# Designing a minibinder against a putative pterin-4-alpha-carbinolamine dehydratase

The target was a putative pterin-4-alpha-carbinolamine dehydratase from Pseudomonadota.

Target sequence: MSDLKDDVQELVANGWELNADSTRLEKEFVFANFVAAFGFMTQAAIWAEKLNHHPEWSNVYKTVNVGLTTHDTGGLSELDVKLARKMDAIAG

Starting minibinder sequence: SLEEKLIAEFDKAADEFFAARKGKFSESEKQVFKMQARQFVQYFFEMRENGIIDYSDEEMEAAAKEFFRENQEAIIKLADEDDND

In silico complex, binder last:
């Protein structure tokens, strides 16, 4: 049986924030400079394309704010978990 | 301009990079990488224009080329991780 709830709790322990109704994960990534922040986005964008699942995100200088949700379900899915894990791995 | 030169160089280098690795990346993944590299150069030069960074042309070129090289290497690693799904 899939343990989506457990996977989401693990992400929260790694710095992701779950919204009040458990439909969205958010995380702020701060890098040393713009080059590093954009490198993170470039790599994450490749994973988003591989998964056919894309984040809602913004970049200002060295900061990237990420939000993950699955619009078709109105909440979280395994794809949100997969992409979040890749983003954590890229960021190091 | 240096900006236009770098965009053209990265476009060509990306095409060569993906041509050497047929079957490793989809066409959409290739286009995402090329778009990101172009946007990086555009935003990087915009930051200098707006005074956010104070780099010489030589420093801009060196940093942009290092960005491109490092992200090509990182994308190879991501492809290898995907193979272990």

All structures and effects described here were computed, and none was confirmed by experiment.

## Helices 2 and 3 of the binder

Carrying p.Ser28His and p.Met47Phe, the first candidate formed a complex predicted to be far less stable than that of the starting design, which served as the reference. On binder helix 2, Ser28 had hydrogen-bonded to target Glu49, while Met47 had rested against target Phe34 and Tyr61. Either new ring might have crowded its site, but no reliable pose emerged to show this.

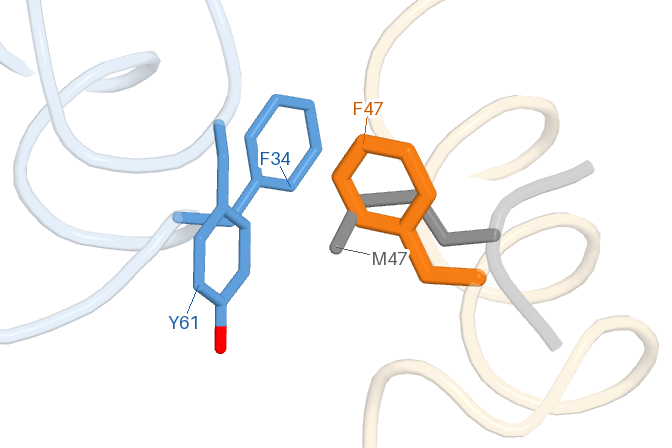
The p.Met47Phe change beside target Phe34 and Tyr61, with the old side chain in gray, the new one in orange and target residues in blue. Here and below, any dashes link polar atoms that lie close in one sampled model; the text goes by what most predictions agree on, which may be fewer bonds.

Our model estimated that p.Phe40Ile greatly diminished binding. Binder Phe40, in helix 2, had packed against target Phe34, Val35 and Phe38, and without it the binder could not be placed with confidence. Isoleucine is also hydrophobic, so the loss suggested that this patch needed the reach and flat shape of the phenyl ring.

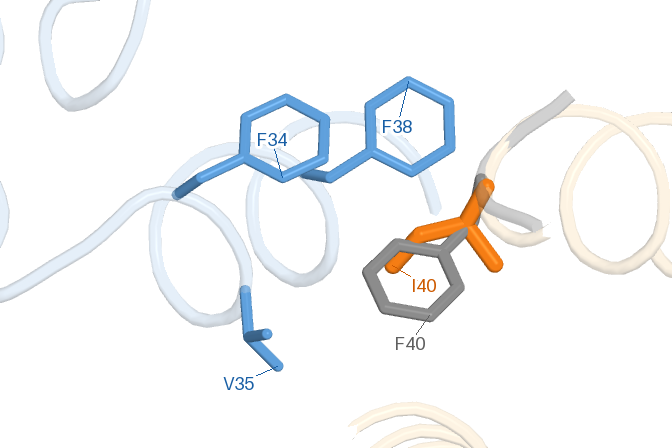
The p.Phe40Ile change with target Phe34, Val35 and Phe38.

Next to the reference, the candidate with p.Phe25Tyr and p.Ile75Thr was predicted to bind worse. Binder loop residue 25 went from grazing target Lys50 to making no lasting contact. In helix 3, residue 75 exchanged packing on target Ile46 for a hydrogen bond to target Gln43, and binder Phe33 shifted from target Thr42 to Ile46. Burying a polar threonine may have been costly, but its effect could not be separated from that of the tyrosine.

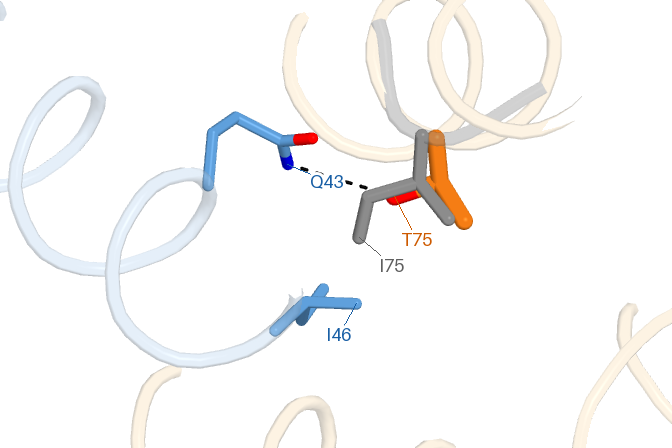
The p.Ile75Thr change with target Gln43 and Ile46.

The pairing of p.Tyr43Val and p.Asn71His merited a look because it severely impaired predicted binding. Binder Tyr43, in helix 2, had lain against target Phe34 and Phe38, and binder Asn71, in helix 3, had hydrogen-bonded to target Gln43. Valine may have been too short, or histidine poorly shaped for that bond, but the pose was too uncertain to tell.

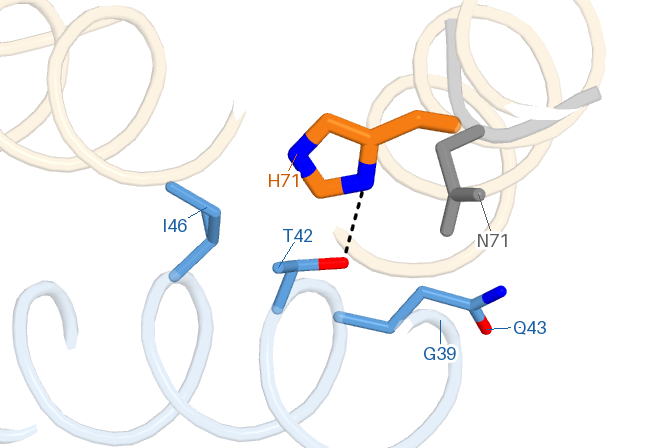
The p.Asn71His change with target Gly39, Thr42, Gln43 and Ile46.

## Helix 3 and the surface around target Gly39

With p.Phe67Trp and p.Asn71Gln, the modelled complex appeared far more stable than the reference. Binder Phe67 had covered target Val35, Phe38 and Gly39. Tryptophan kept this packing, extended it to target Thr42 and hydrogen-bonded to the backbone of Val35, while binder Gln71 preserved the bond to target Gln43. Elsewhere, binder Phe44 reached target Val35, and binder Asp82 formed a salt bridge with target Lys50.

Because glycine has no side chain, the surface at Gly39 plausibly had room for a broad indole ring, whose NH can donate a hydrogen bond. Neither change was tested alone, so the credit belonged to the pair, and both entered the new reference.

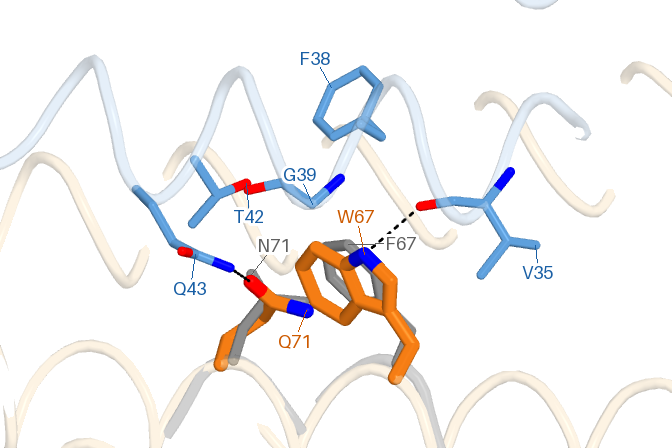
The p.Phe67Trp and p.Asn71Gln changes with target Val35, Phe38, Gly39, Thr42 and Gln43.

By our estimate, p.Trp67Tyr with p.Leu78Val sharply diminished binding. Binder Tyr67 stayed on target Phe38 and Gly39 and hydrogen-bonded to Thr42, but lost both the packing and the backbone bond at Val35. Further along helix 3, the shorter Val78 kept target Trp47 and touched Lys50 in place of Ile46. The new hydrogen bond apparently did not compensate for what the pair gave up.

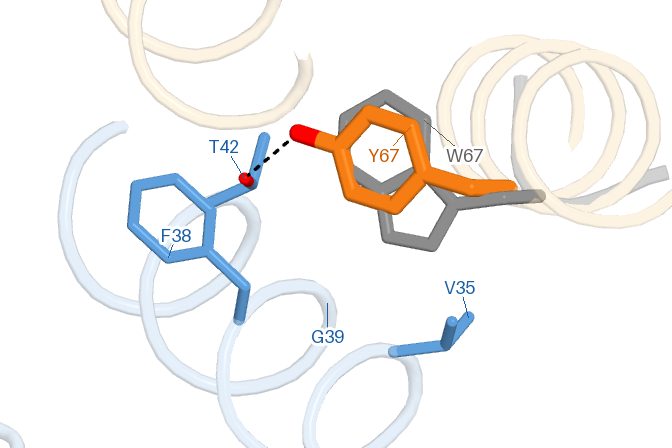
The p.Trp67Tyr change with target Val35, Phe38, Gly39 and Thr42.

## Helix 2, from target Lys50 to Phe34

Compared with the reference, the candidate bearing p.Glu29Gln and p.Phe44Lys was expected to bind far worse. Binder Glu29 had packed on target Glu49 and Lys50, forming a salt bridge with the lysine, and binder Phe44 had covered target Phe34 and Val35. The changes removed a complementary charge and put a charge where the partners were hydrophobic. Either could have done harm, and the model found no dependable pose.

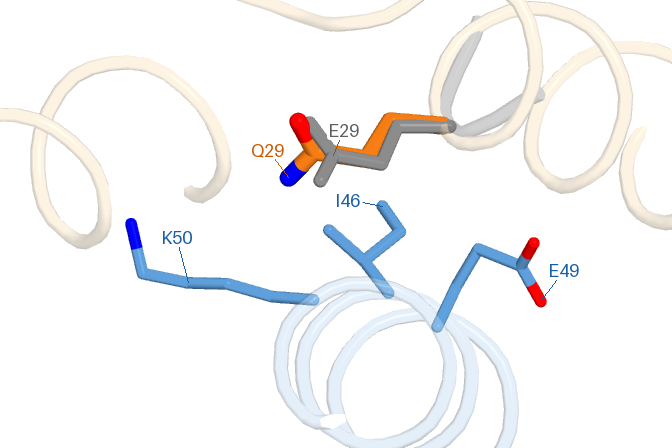
The p.Glu29Gln change with target Ile46, Glu49 and Lys50.

The combination of p.Phe40Met and p.Phe44Ser deserved attention because it strongly impaired computed binding. These binder phenylalanines, a helical turn apart, had together covered target Phe34, Val35 and Phe38. Flexible methionine and small, polar serine probably could not reproduce that surface, although the placement of the binder was again unreliable.

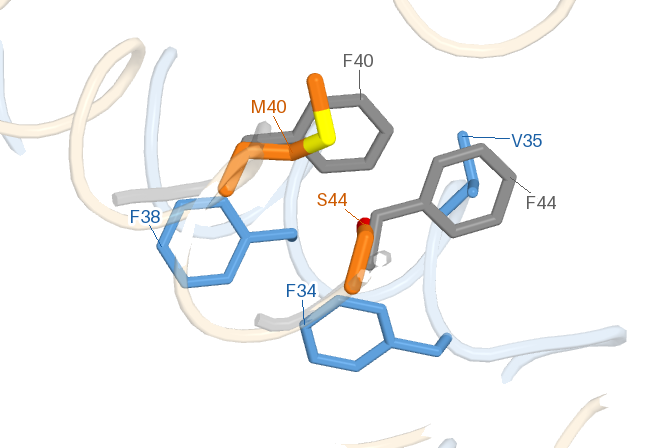
The p.Phe40Met and p.Phe44Ser changes with target Phe34, Val35 and Phe38.

Carrying p.Phe44Ala and p.Glu81Asp, the complex was predicted to be much less stable than the reference. Binder Ala44 still touched target Phe34 but no longer reached Val35. In helix 3, residue 81 lost its faint contact with target Trp47 and Lys86. Binder Tyr43 gained a hydrogen bond to the backbone of target Tyr61, and binder Ile53 met target Phe34, without rescuing the candidate. Loss of the ring seemed the likelier cause, though Phe44 was never changed alone.

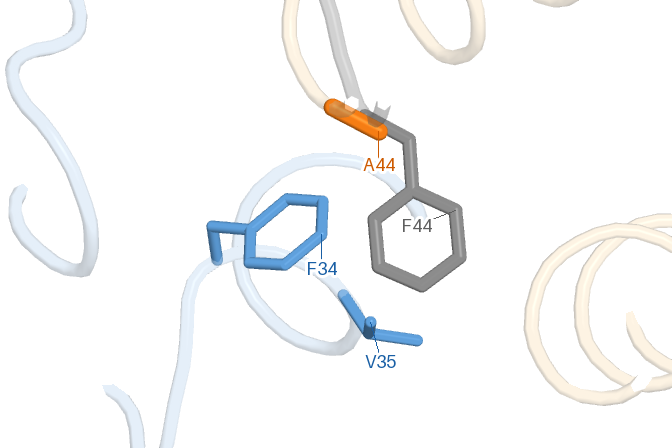
The p.Phe44Ala change with target Phe34 and Val35.

## The middle of the interface

Our model estimated that p.Gln36Met boosted binding. Binder Gln36, in helix 2, had packed on target Thr42 and Ala45, and methionine retained these while also reaching Phe38 and Met41. A flexible, nonpolar side chain probably suited this largely hydrophobic surface better than an amide, which must shed water to be buried. This candidate became the reference.

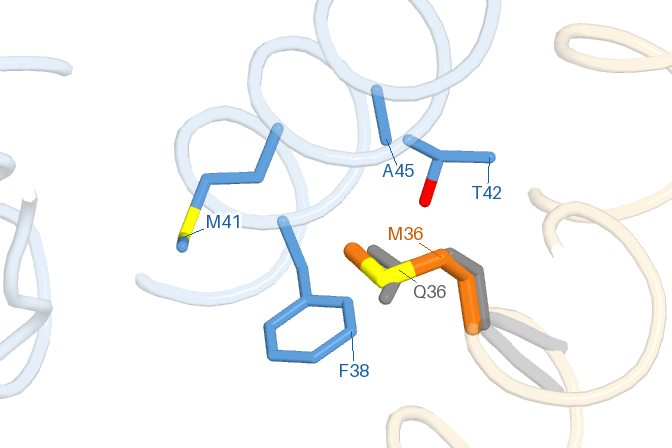
The p.Gln36Met change with target Phe38, Met41, Thr42 and Ala45.

Next to that reference, the p.Ile75Ala variant was predicted to bind about equally well. Binder residue 75 lost its packing on target Ile46, and binder Gln71 lost its hydrogen bond to target Gln43. Meanwhile, binder Phe33 moved from target Thr42 onto Ile46, and binder Leu78 reached target Lys50, which may have compensated. The isoleucine therefore seemed dispensable, but the change was not carried forward.

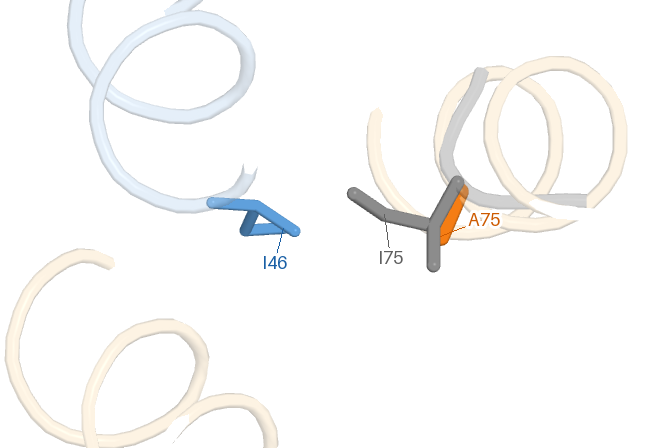
The p.Ile75Ala change with target Ile46.

The p.Phe40Tyr change was worth examining because it greatly impaired predicted binding. The binder's ring still lay on target Phe34 and Phe38, but both it and binder Phe44 lost contact with target Val35. The added hydroxyl presumably found neither room nor a polar partner. Together with the isoleucine result, this suggested a site selective for both shape and nonpolar character.

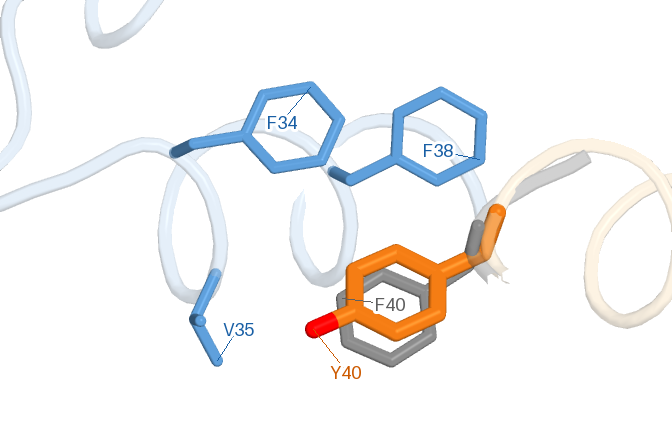
The p.Phe40Tyr change with target Phe34, Val35 and Phe38.

With p.Tyr43Gln and p.Ile75Met in place, the modelled complex appeared more stable than the reference. Binder Gln43 packed on target Phe34 and Phe38 as tyrosine had, so these contacts did not require a ring. Binder Met75 kept target Ile46 and extended to target Gln43, while binder Leu78 picked up target Lys50. The reach of methionine may have helped, but the gain could be assigned only to the pair. Both changes passed into the reference.

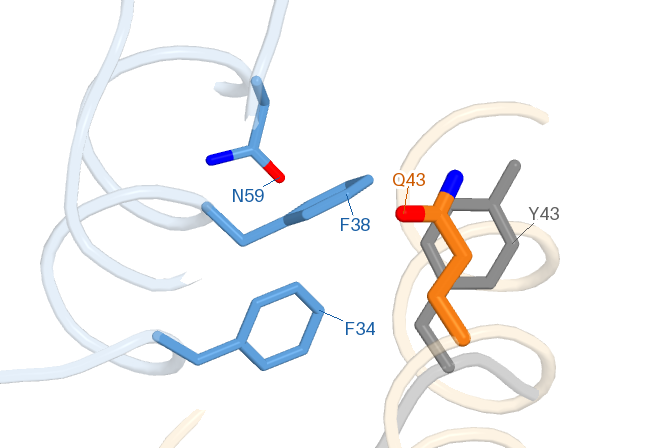
The p.Tyr43Gln change with target Phe34, Phe38 and Asn59.

## The edges near target Glu49 and Tyr61

The model indicated that p.Glu29Gly diminished binding. Binder residue 29 lost its salt bridge to target Lys50 and its packing on Glu49 and Lys50, leaving only glancing contact with Ile46 and Glu49. The missing charge pair was a reasonable explanation, although glycine also tends to destabilize helices.

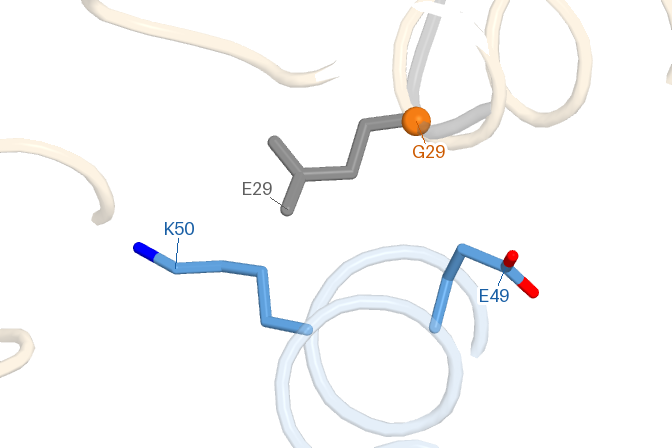
The p.Glu29Gly change with target Glu49 and Lys50.

Set against the reference, the candidate with p.Ile52Thr and p.Asp83Lys had about the same predicted affinity. In a binder loop, Thr52 touched target Tyr61, which Ile52 had not done consistently in the reference. Residue 83, in helix 3, made no stable contact with either charge. Both positions seemed peripheral, and neither change was kept.

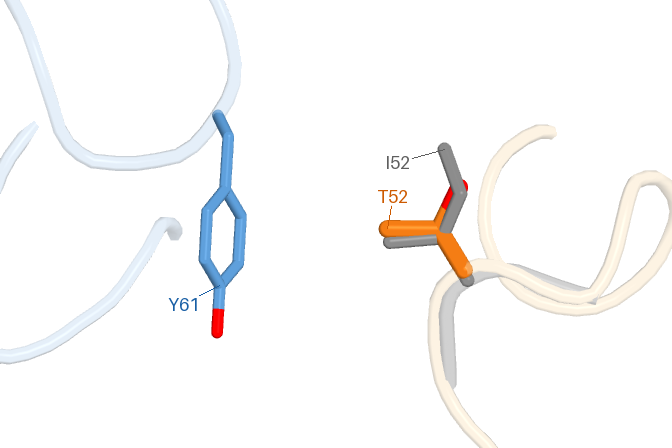
The p.Ile52Thr change with target Tyr61.

The p.Ser28Gly change was of interest because it left predicted binding essentially unmoved. Binder Ser28 had packed on target Glu49 and hydrogen-bonded to it, whereas glycine merely brushed it. A hydrogen bond at the rim competes with water, which may explain why this one contributed so little. The reference retained serine.

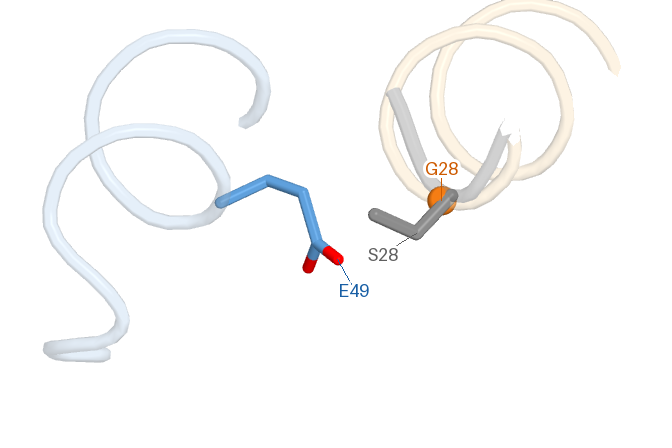
The p.Ser28Gly change with target Glu49.

Carrying p.Glu29Gln and p.Met47Ala, the complex was computed to be less stable than the reference. Binder Gln29 kept its packing on target Glu49 but lost Lys50 and the salt bridge, and binder Ala47 fell short of target Phe34 and Tyr61. Binder Met75 also lost target Gln43, while binder Trp67 gained contact with target Thr42. The result agreed with a role for the charge at position 29, though the shortened residue 47 could also account for it. Neither change was adopted.

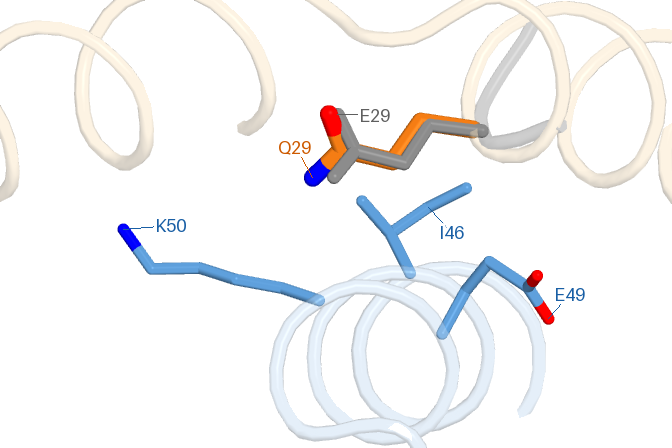
The p.Glu29Gln change with target Ile46, Glu49 and Lys50.

## The complete interface

The best design overall carried p.Gln36Met, p.Tyr43Gln, p.Phe67Trp, p.Asn71Gln and p.Ile75Met. It was predicted to bind far better than the starting design, with a confidently modelled interface.

Final sequence: SLEEKLIAEFDKAADEFFAARKGKFSESEKQVFKMMARQFVQQFFEMRENGIIDYSDEEMEAAAKEWFREQQEAMIKLADEDDND

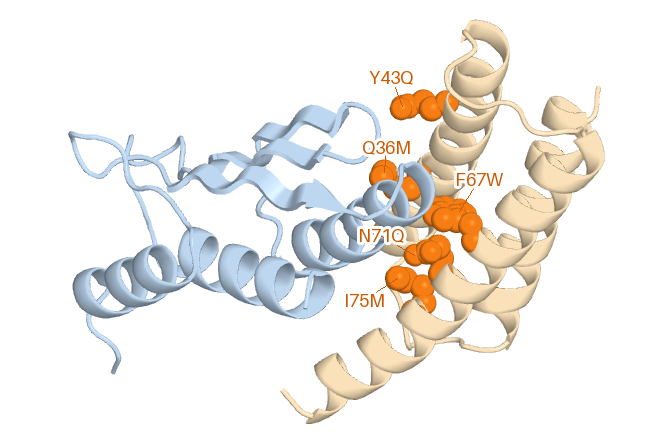
The whole final complex, with the target in pale blue, the binder in pale orange and the side chains that differ from the start as orange spheres.

The predictions favored close hydrophobic coverage of target Phe34, Val35 and Phe38. Binder position 40 needed phenylalanine, since isoleucine and tyrosine each caused a large predicted loss. Phenylalanine was also preferred at 44, although its replacements all came with other changes. Methionine at 36 extended the nonpolar surface to target Met41. Tryptophan at 67, lying over target Gly39 and bonding to the Val35 backbone, was favored together with glutamine at 71, which bonded to target Gln43.

Around this core, the predictions favored binder glutamine 43 with methionine 75, and supported keeping methionine 47 against target Phe34 and Tyr61 and leucine 78 against target Ile46 and Trp47, all on evidence from paired changes. Target Lys50 was best met with acidic side chains, supplied by binder Glu29 and Asp82, while binder Asp85 paired with target Lys86. Binder positions 28, 52 and 83 tolerated some variation, and 75 accepted alanine. The changes to avoid, by these predictions, were those that shrank the aromatic side chains at binder positions 40, 44 and 67, brought polar groups to 40 or 44, or removed the negative charge at 29.